# Design review: an antibody Fv against UniProt B9LUV3

The starting design was an antibody Fv directed at the protein with UniProt accession B9LUV3.

Starting design: VH: QVQLVQSGAEVKKPGASVKVSCKGSGYTFTKYWMHWVRQAPGQRLEWIGEIYPGDSDTYYNQKFKGRVTLTVDISASTAYMELSSLRSEDTAVYYCARGRWVYHTGSYMDVWGQGTLVTVSS VL: DVVMTQSPLSLPVTPGEPASISCRSSQSLLHKRGNTYLSWYLQKPGQSPQLLIYGISNRFSGVPDRFSGSGSGTDFTLKISRVEAEDVGVYYCMQGTHQPYTFGQGTKVEIK

Target: MVSLGLVVARFNDSVTEPMAEAAREAATDRDAVIVDEVSVPGAYDSPLAADRLARRDDVDAVAVVGAIVTGDTDHDHVIASATADKLTQVSLDRDTPVTFGVSGPGMSGAEARERIDKGADAAEAAIDLADELD

Predicted starting complex, target first:
């Protein structure tokens, strides 16, 4: 049974709250347990929270869900890239799977809601990695 | 008690605009979607759009693109729908409806306003 | 737009008898991971619509258990196991899988 940490960014909670719900349900469907959740202001703030969770002996993997909504596509791409880079570093430094489910910019209503599944995808990938690399 | 109370009936001429208000009470206004739905006499319900007051995320039925604007006033717990360039076929009862988006069950509208009759006649 | 087609459009019923309303969509309402976003509303005479069923089969709070929903893909059904006088009105299905969200034509249920 995989024990997960979950990090949820609050920015754009019309999207990130459903993404977190999708992640929790994916964990339940896979008989995984979310042992702790950490709420952060935005996706850029997630690497510290992920590091804290990944340091715990009772955490096998971490899933991070967040949204990046653009009024400036270059700025949002920089934030997303920096976040992904630092989350990867946390994963390597802690020898713990860390996955990143992000809803990207420029989406229509239908596209934004279709991307809510990325929360479930992040949780499933974290579980798969924990199982495979154990 | 969760309630949605709408502004009163309006009579407009073609080409005018109308702004309908919807005041929510008894719940956390910023944590639920506000939908707008209309019903012309004898016709089915027609979804106009939705707005999330917490982050102003807004989606429109493309049928109304360019003519409808959804806004909120968080301090007043009030949502607004403005429809411009009115035509006779815009004559309908306009409803606001509070909704949730839930990953497993999608969007549904659990509390409805009383409706606002908008009549467009020359 | 997804077209929602209800049948019958008019349903006279005898109190105490079952009733069944069909709703068919012009395309699949299946969302990723098997979720399907179909809901049912009742509009009683002179009133606003009220939610009955969401997510195909979940009864909204306060809705009697004589109401049940079922279906998948493109074919959905609302059943009333024993119709009561208070159940009269127009029933609408709504799909929330594809924007714009769309409603069926309505089924008028009335007592014989």

All structures and binding effects here were inferred by computation, not observed in experiments. H: and L: mark the binder's heavy and light chains, each numbered sequentially, and residues without a prefix belong to the target.

The Fv sat on a mostly helical, acidic surface. At one end, H:W33, H:Y52, H:D55 and H:D57 surrounded S14, while H:K31 formed a salt bridge with D13. In CDR-H3, H:W101 rested against P18, R113 and I116, and H:Y103 lay across E21, A22, I116 and D117. L:R33 paired with D121 and E124. The basic R113 made a salt bridge with H:E50 and a hydrogen bond with L:Y101.

Each candidate was built on and compared with the best design so far, called the parent sequence.

## Candidate 1: H:D57S + H:Y59V + L:K32Y

Predicted binding strength for this variant was far lower than for the parent sequence. In CDR-H2, H:D57 had hydrogen-bonded to S14 and H:Y59 had covered G109, while L:K32 in CDR-L1 had leaned on D117. The variant could not be placed reliably, so its contacts were unknown. Shortening the CDR-H2 side chains may have removed support, but no single substitution could be blamed. None was kept.

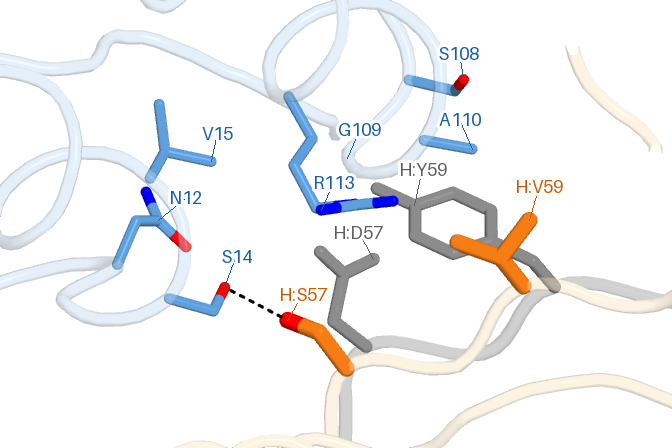
H:Y59V and H:D57S near target N12, S14, G109 and R113, with old side chains in gray, new ones in orange and target residues in blue. Throughout, dashed lines are the polar contacts of just the one model drawn; the discussion ignores those that don't recur across predictions.

## Candidate 2: H:V102T + H:H104K + L:H31Y + L:K32S + L:Q99Y

Modelled binding under these substitutions was slightly improved. In CDR-H3, H:K104 kept the histidine's contact with E25 and added a backbone hydrogen bond to it and a salt bridge with D29. H:T102, like the valine, only grazed E21.

L:H31 in CDR-L1 and L:Q99 in CDR-L3 had scarcely reached R113, whereas both tyrosines lay against it and hydrogen-bonded to it, L:Y31 to its backbone. L:Y99 also covered G109, and L:S32 replaced the lysine's packing against D117 with a hydrogen bond. Aromatic rings suit arginine's flat, charged end, which may have helped, although the gain belonged to the whole set. This became the parent sequence.

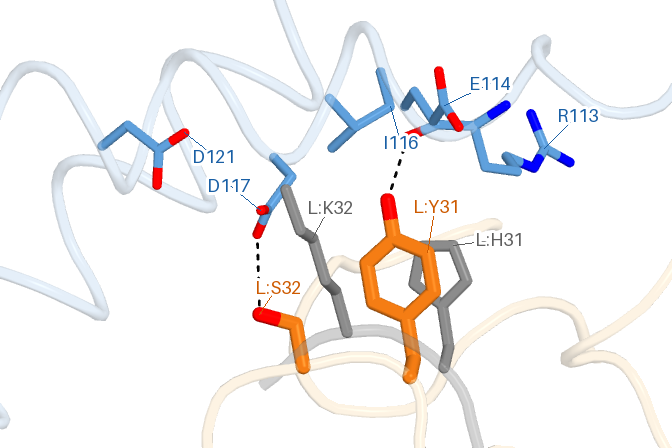
L:H31Y and L:K32S beside target R113, E114, I116, D117 and D121.

## Candidate 3: H:G99D

This change left the computed affinity essentially unaltered. At the base of CDR-H3, neither glycine nor aspartate made a lasting target contact, so the added charge apparently had nothing to engage across the interface. The parent sequence stayed.

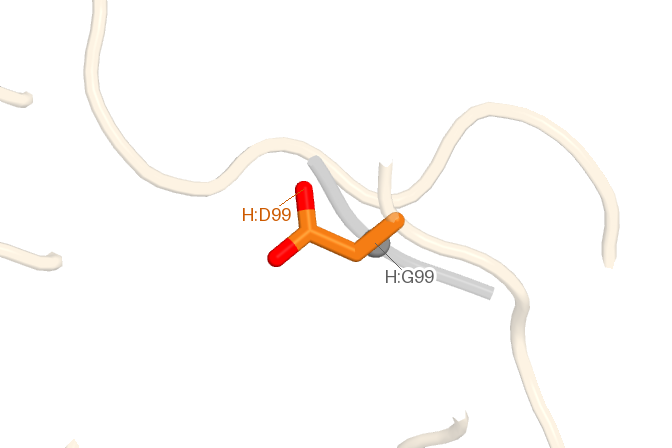
H:G99D, with no target residue close enough to be drawn.

## Candidate 4: H:K31R + L:R59T

This pair was expected to leave binding about as it was. In CDR-H1, H:R31 lost the salt bridge that lysine had made with D13, despite carrying the same charge. Position L:59 in CDR-L2 had no stable target contact before or after. The result suggested that the bridge contributed little. The pair was not adopted.

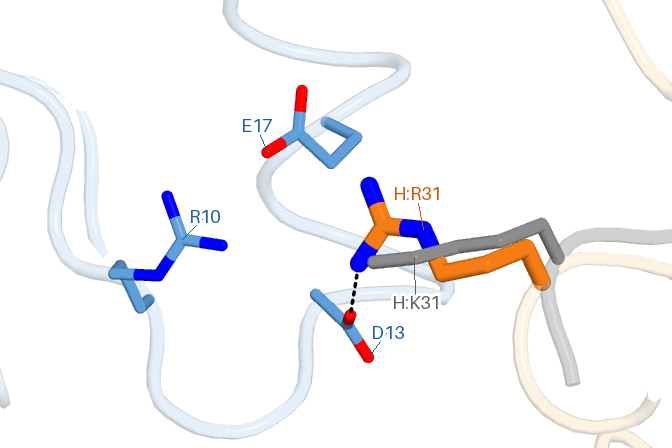
H:K31R near target R10, D13 and E17.

## Candidate 5: H:D57E + L:N35K + L:R59T + L:G96S + L:T97I

Together, these substitutions yielded a binder predicted to be tighter. In CDR-L1, L:K35 formed a salt bridge with E25, where asparagine had found no lasting partner. H:D57 had by now acquired a salt bridge with R115, and the longer H:E57 kept it while hydrogen-bonding to N12 instead of S14. The other substituted positions made no persistent target contact.

Added positive charge facing an acidic helix was a plausible source of the gain, but L:N35K was never tested alone. The whole set was carried forward.

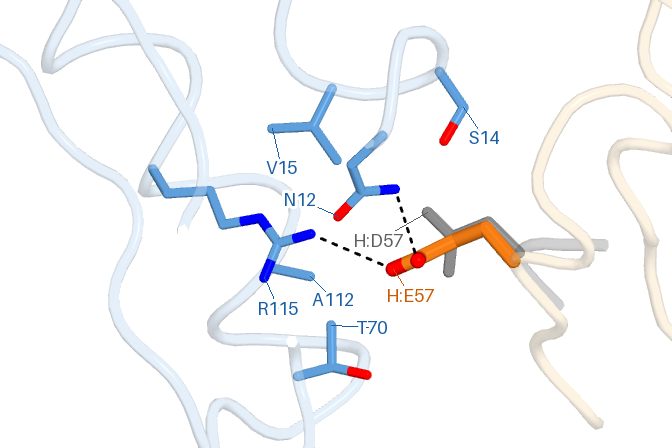
H:D57E among target N12, S14, V15 and R115.

## Candidate 6: H:E57D + L:Y31W + L:I97T

Against the parent sequence, this candidate was computed to be roughly equivalent. H:D57 returned to S14, giving up N12 and R115. L:W31 lay against R113, replacing the tyrosine's hydrogen bond to that residue's backbone and its contact with D117. In CDR-L3, L:T97 brushed R113 and L:S96 gained a backbone hydrogen bond to it.

Elsewhere, the H:E50 bridge to R113 disappeared, as did the packing of H:Y59 against G109 and H:Y103 against D117. Gains and losses may have cancelled, and the parent sequence was retained.

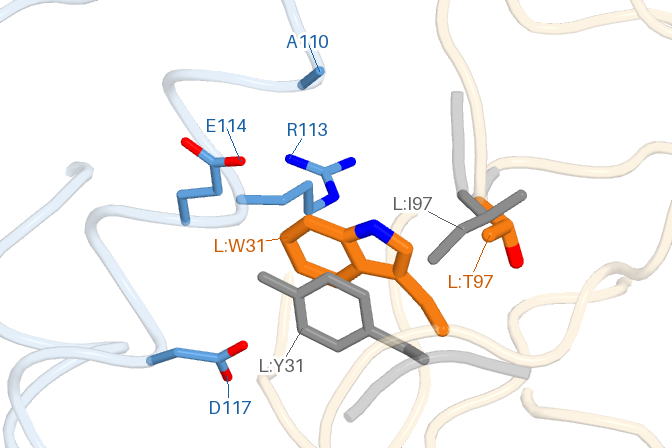
L:Y31W and L:I97T beside target A110, R113, E114 and D117.

## Candidate 7: H:W101I + L:R33K + L:K35Y + L:Y101W

Binding strength for this variant was predicted to fall far below that of the parent sequence. H:W101 had spanned P18, R113 and I116, and L:R33 had bridged D117, D121 and E124. L:K35 had paired with E25, and L:Y101 had hydrogen-bonded to R113.

No dependable model of the new complex emerged. Isoleucine lacks tryptophan's broad face, lysine offers fewer hydrogen bonds than arginine, and the remaining substitutions removed a charge and a hydroxyl. Any of these could have mattered, and all were discarded.

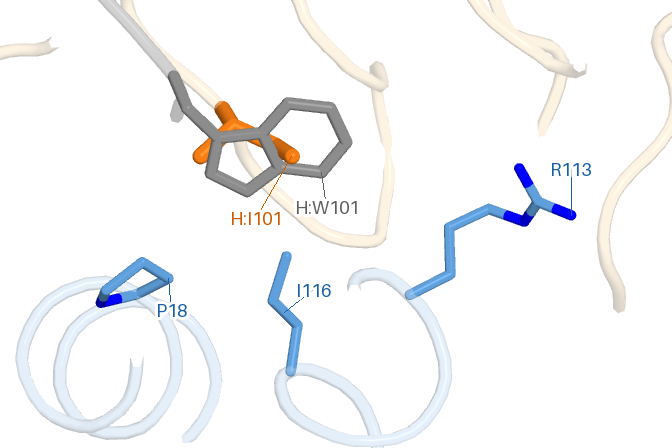
H:W101I with target P18, R113 and I116.

## Candidate 8: H:K31Y + L:R33E + L:Y99E

Computed binding under this set was severely impaired. Previously, H:K31 had paired with D13, L:R33 had engaged D117, D121 and E124, and L:Y99 had covered G109 and R113. The variant's position on the target was too uncertain to assign contacts. Repulsion between L:E33 and the acidic patch was a likely contributor, though it could not be separated from the other substitutions. The parent sequence stood.

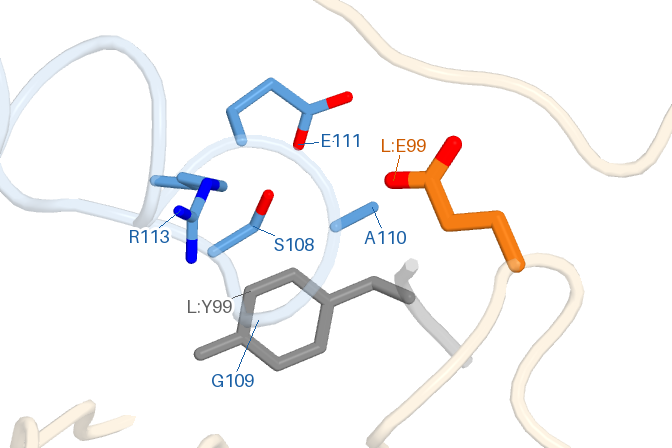
L:Y99E near target S108, G109, A110, E111 and R113.

## Candidate 9: H:E57N + H:S107D + L:Y31W + L:I97T

These changes slightly increased the predicted affinity. H:N57 hydrogen-bonded to S14 in place of glutamate's contacts with N12 and R115. L:W31 again traded the tyrosine's contacts for packing against R113, which L:T97 touched lightly. Position H:107 in CDR-H3 remained without a stable target partner. H:D55 lost a hydrogen bond to the D13 backbone, and D117 lost its packing with H:Y103 and its salt bridge with L:R33.

The contacts did not explain the gain. This design differed from candidate 6 only in H:N57 and H:D107, and neither was isolated. It became the parent sequence.

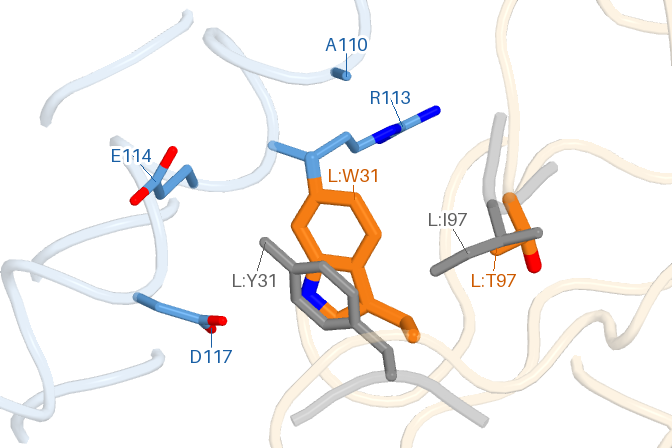
L:Y31W and L:I97T with target A110, R113, E114 and D117.

## Candidate 10: H:R100Y + L:T97K

This pair was expected to weaken binding. L:K97 packed against R113 and made a backbone hydrogen bond to it, where threonine had only brushed it. Position H:100 in CDR-H3 had no lasting target contact with either side chain. The H:D55, H:Y103 and L:R33 contacts lost in candidate 9 returned, but H:Y52 let go of D13 and L:Y99 no longer rested on R113.

The contacts gave no clear cause. Placing lysine beside an arginine, or removing positive charge from CDR-H3, may have been costly. Neither substitution was kept.

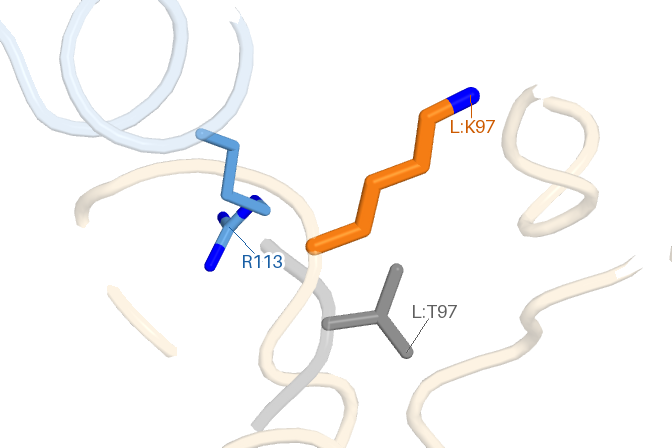
L:T97K beside target R113.

## Candidate 11: L:S32H

This substitution yielded a binder modelled as comparable to the parent sequence. Histidine leaned on D117 instead of hydrogen-bonding to it. New contacts also appeared between H:W33 and R113, H:N57 and G109, and H:K104 and E21, without evident net benefit. Serine was retained.

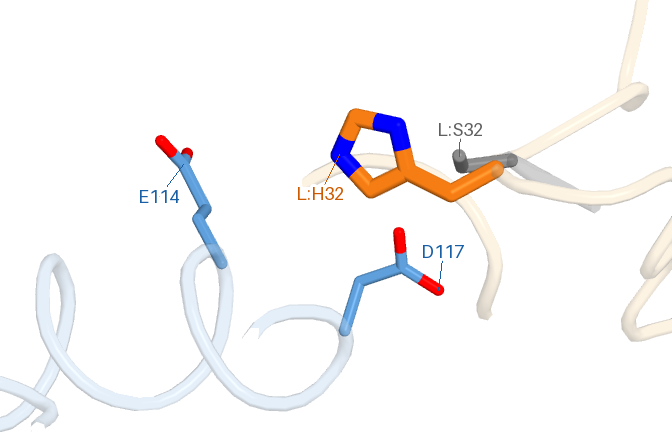
L:S32H near target E114 and D117.

## Candidate 12: H:G54S

Compared with the parent sequence, H:G54S was predicted to bind about equally well. The new CDR-H2 serine hydrogen-bonded to D13, which glycine had not engaged, and H:D55, H:Y59 and L:W31 gained contacts. However, H:Y52 lost its hydrogen bond to D13, and L:Y99 and L:Y101 lost contacts with R113. The interface seemed to have exchanged some interactions for others, and glycine stayed.

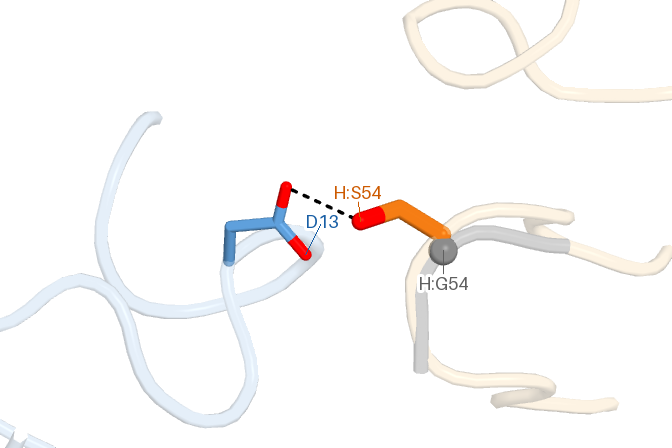
H:G54S beside target D13.

## Candidate 13: H:K31S + H:D107S

Computed binding strength for this variant was about level with the parent sequence. H:S31 gave up the salt bridge with D13, and H:Y52 also lost its hold on that residue. Position H:107 stayed out of steady contact. As in candidate 4, the D13 bridge appeared dispensable, and H:D107 did not look essential either. The parent sequence was unchanged.

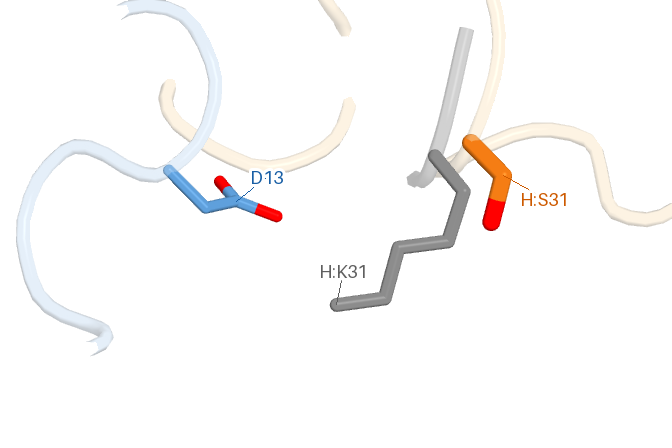
H:K31S near target D13.

## Candidate 14: L:S32N

Predicted binding under L:S32N was preserved. Asparagine hydrogen-bonded to D117 as serine had, although L:Y99 lost its packing against R113. With candidate 11, this suggested that the position accepted several polar side chains. The substitution was not carried forward.

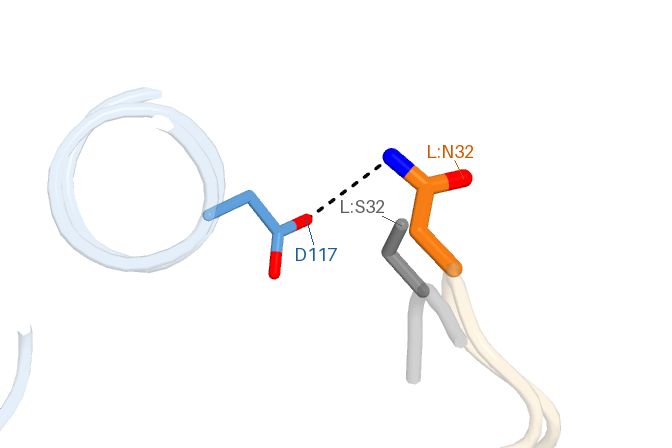
L:S32N beside target D117.

## The final design

Candidate 9 was the best overall and was predicted to bind far better than the starting design, with moderate confidence in its modelled interface. It carried H:D57N + H:V102T + H:H104K + H:S107D + L:H31W + L:K32S + L:N35K + L:R59T + L:G96S + L:Q99Y.

Final sequence: VH: QVQLVQSGAEVKKPGASVKVSCKGSGYTFTKYWMHWVRQAPGQRLEWIGEIYPGDSNTYYNQKFKGRVTLTVDISASTAYMELSSLRSEDTAVYYCARGRWTYKTGDYMDVWGQGTLVTVSS VL: DVVMTQSPLSLPVTPGEPASISCRSSQSLLWSRGKTYLSWYLQKPGQSPQLLIYGISNTFSGVPDRFSGSGSGTDFTLKISRVEAEDVGVYYCMQSTHYPYTFGQGTKVEIK

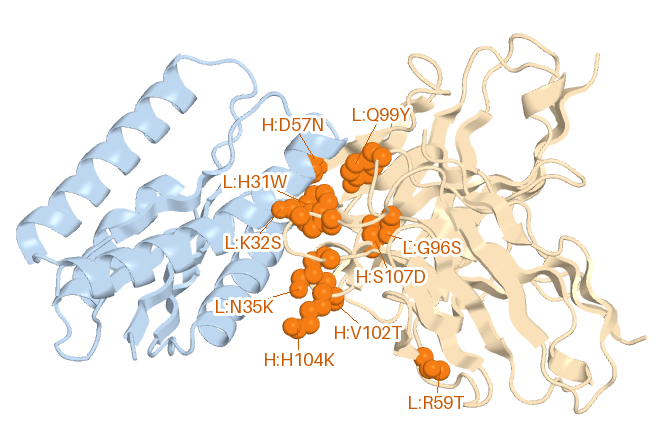
The whole final complex, with the target in pale blue, the binder in pale orange and side chains that differ from the start as orange spheres.

## What this target wanted from a binder

The predictions favored positive side chains facing the acidic helices: L:R33 at D121 and E124, and H:K104 and L:K35 at E25. The favored designs kept an aromatic center, with H:W101 and H:Y103 covering P18, A22 and I116, and surrounded R113 with aromatic residues at L:31, L:99 and L:101. Around S14, H:W33 and H:Y52 supplied packing while H:D55 and H:N57 supplied hydrogen bonds. Serine, histidine and asparagine all suited L:32 beside D117, and H:31 tolerated losing its salt bridge.

The predictions disfavored sets that shortened H:57 and H:59 together, replaced H:W101 or L:R33, put glutamate at L:33 and L:99, or combined H:R100Y with L:T97K. Every gain and loss came from grouped substitutions, so these preferences were firmer for combinations than for individual residues, and an added contact did not by itself imply better predicted binding.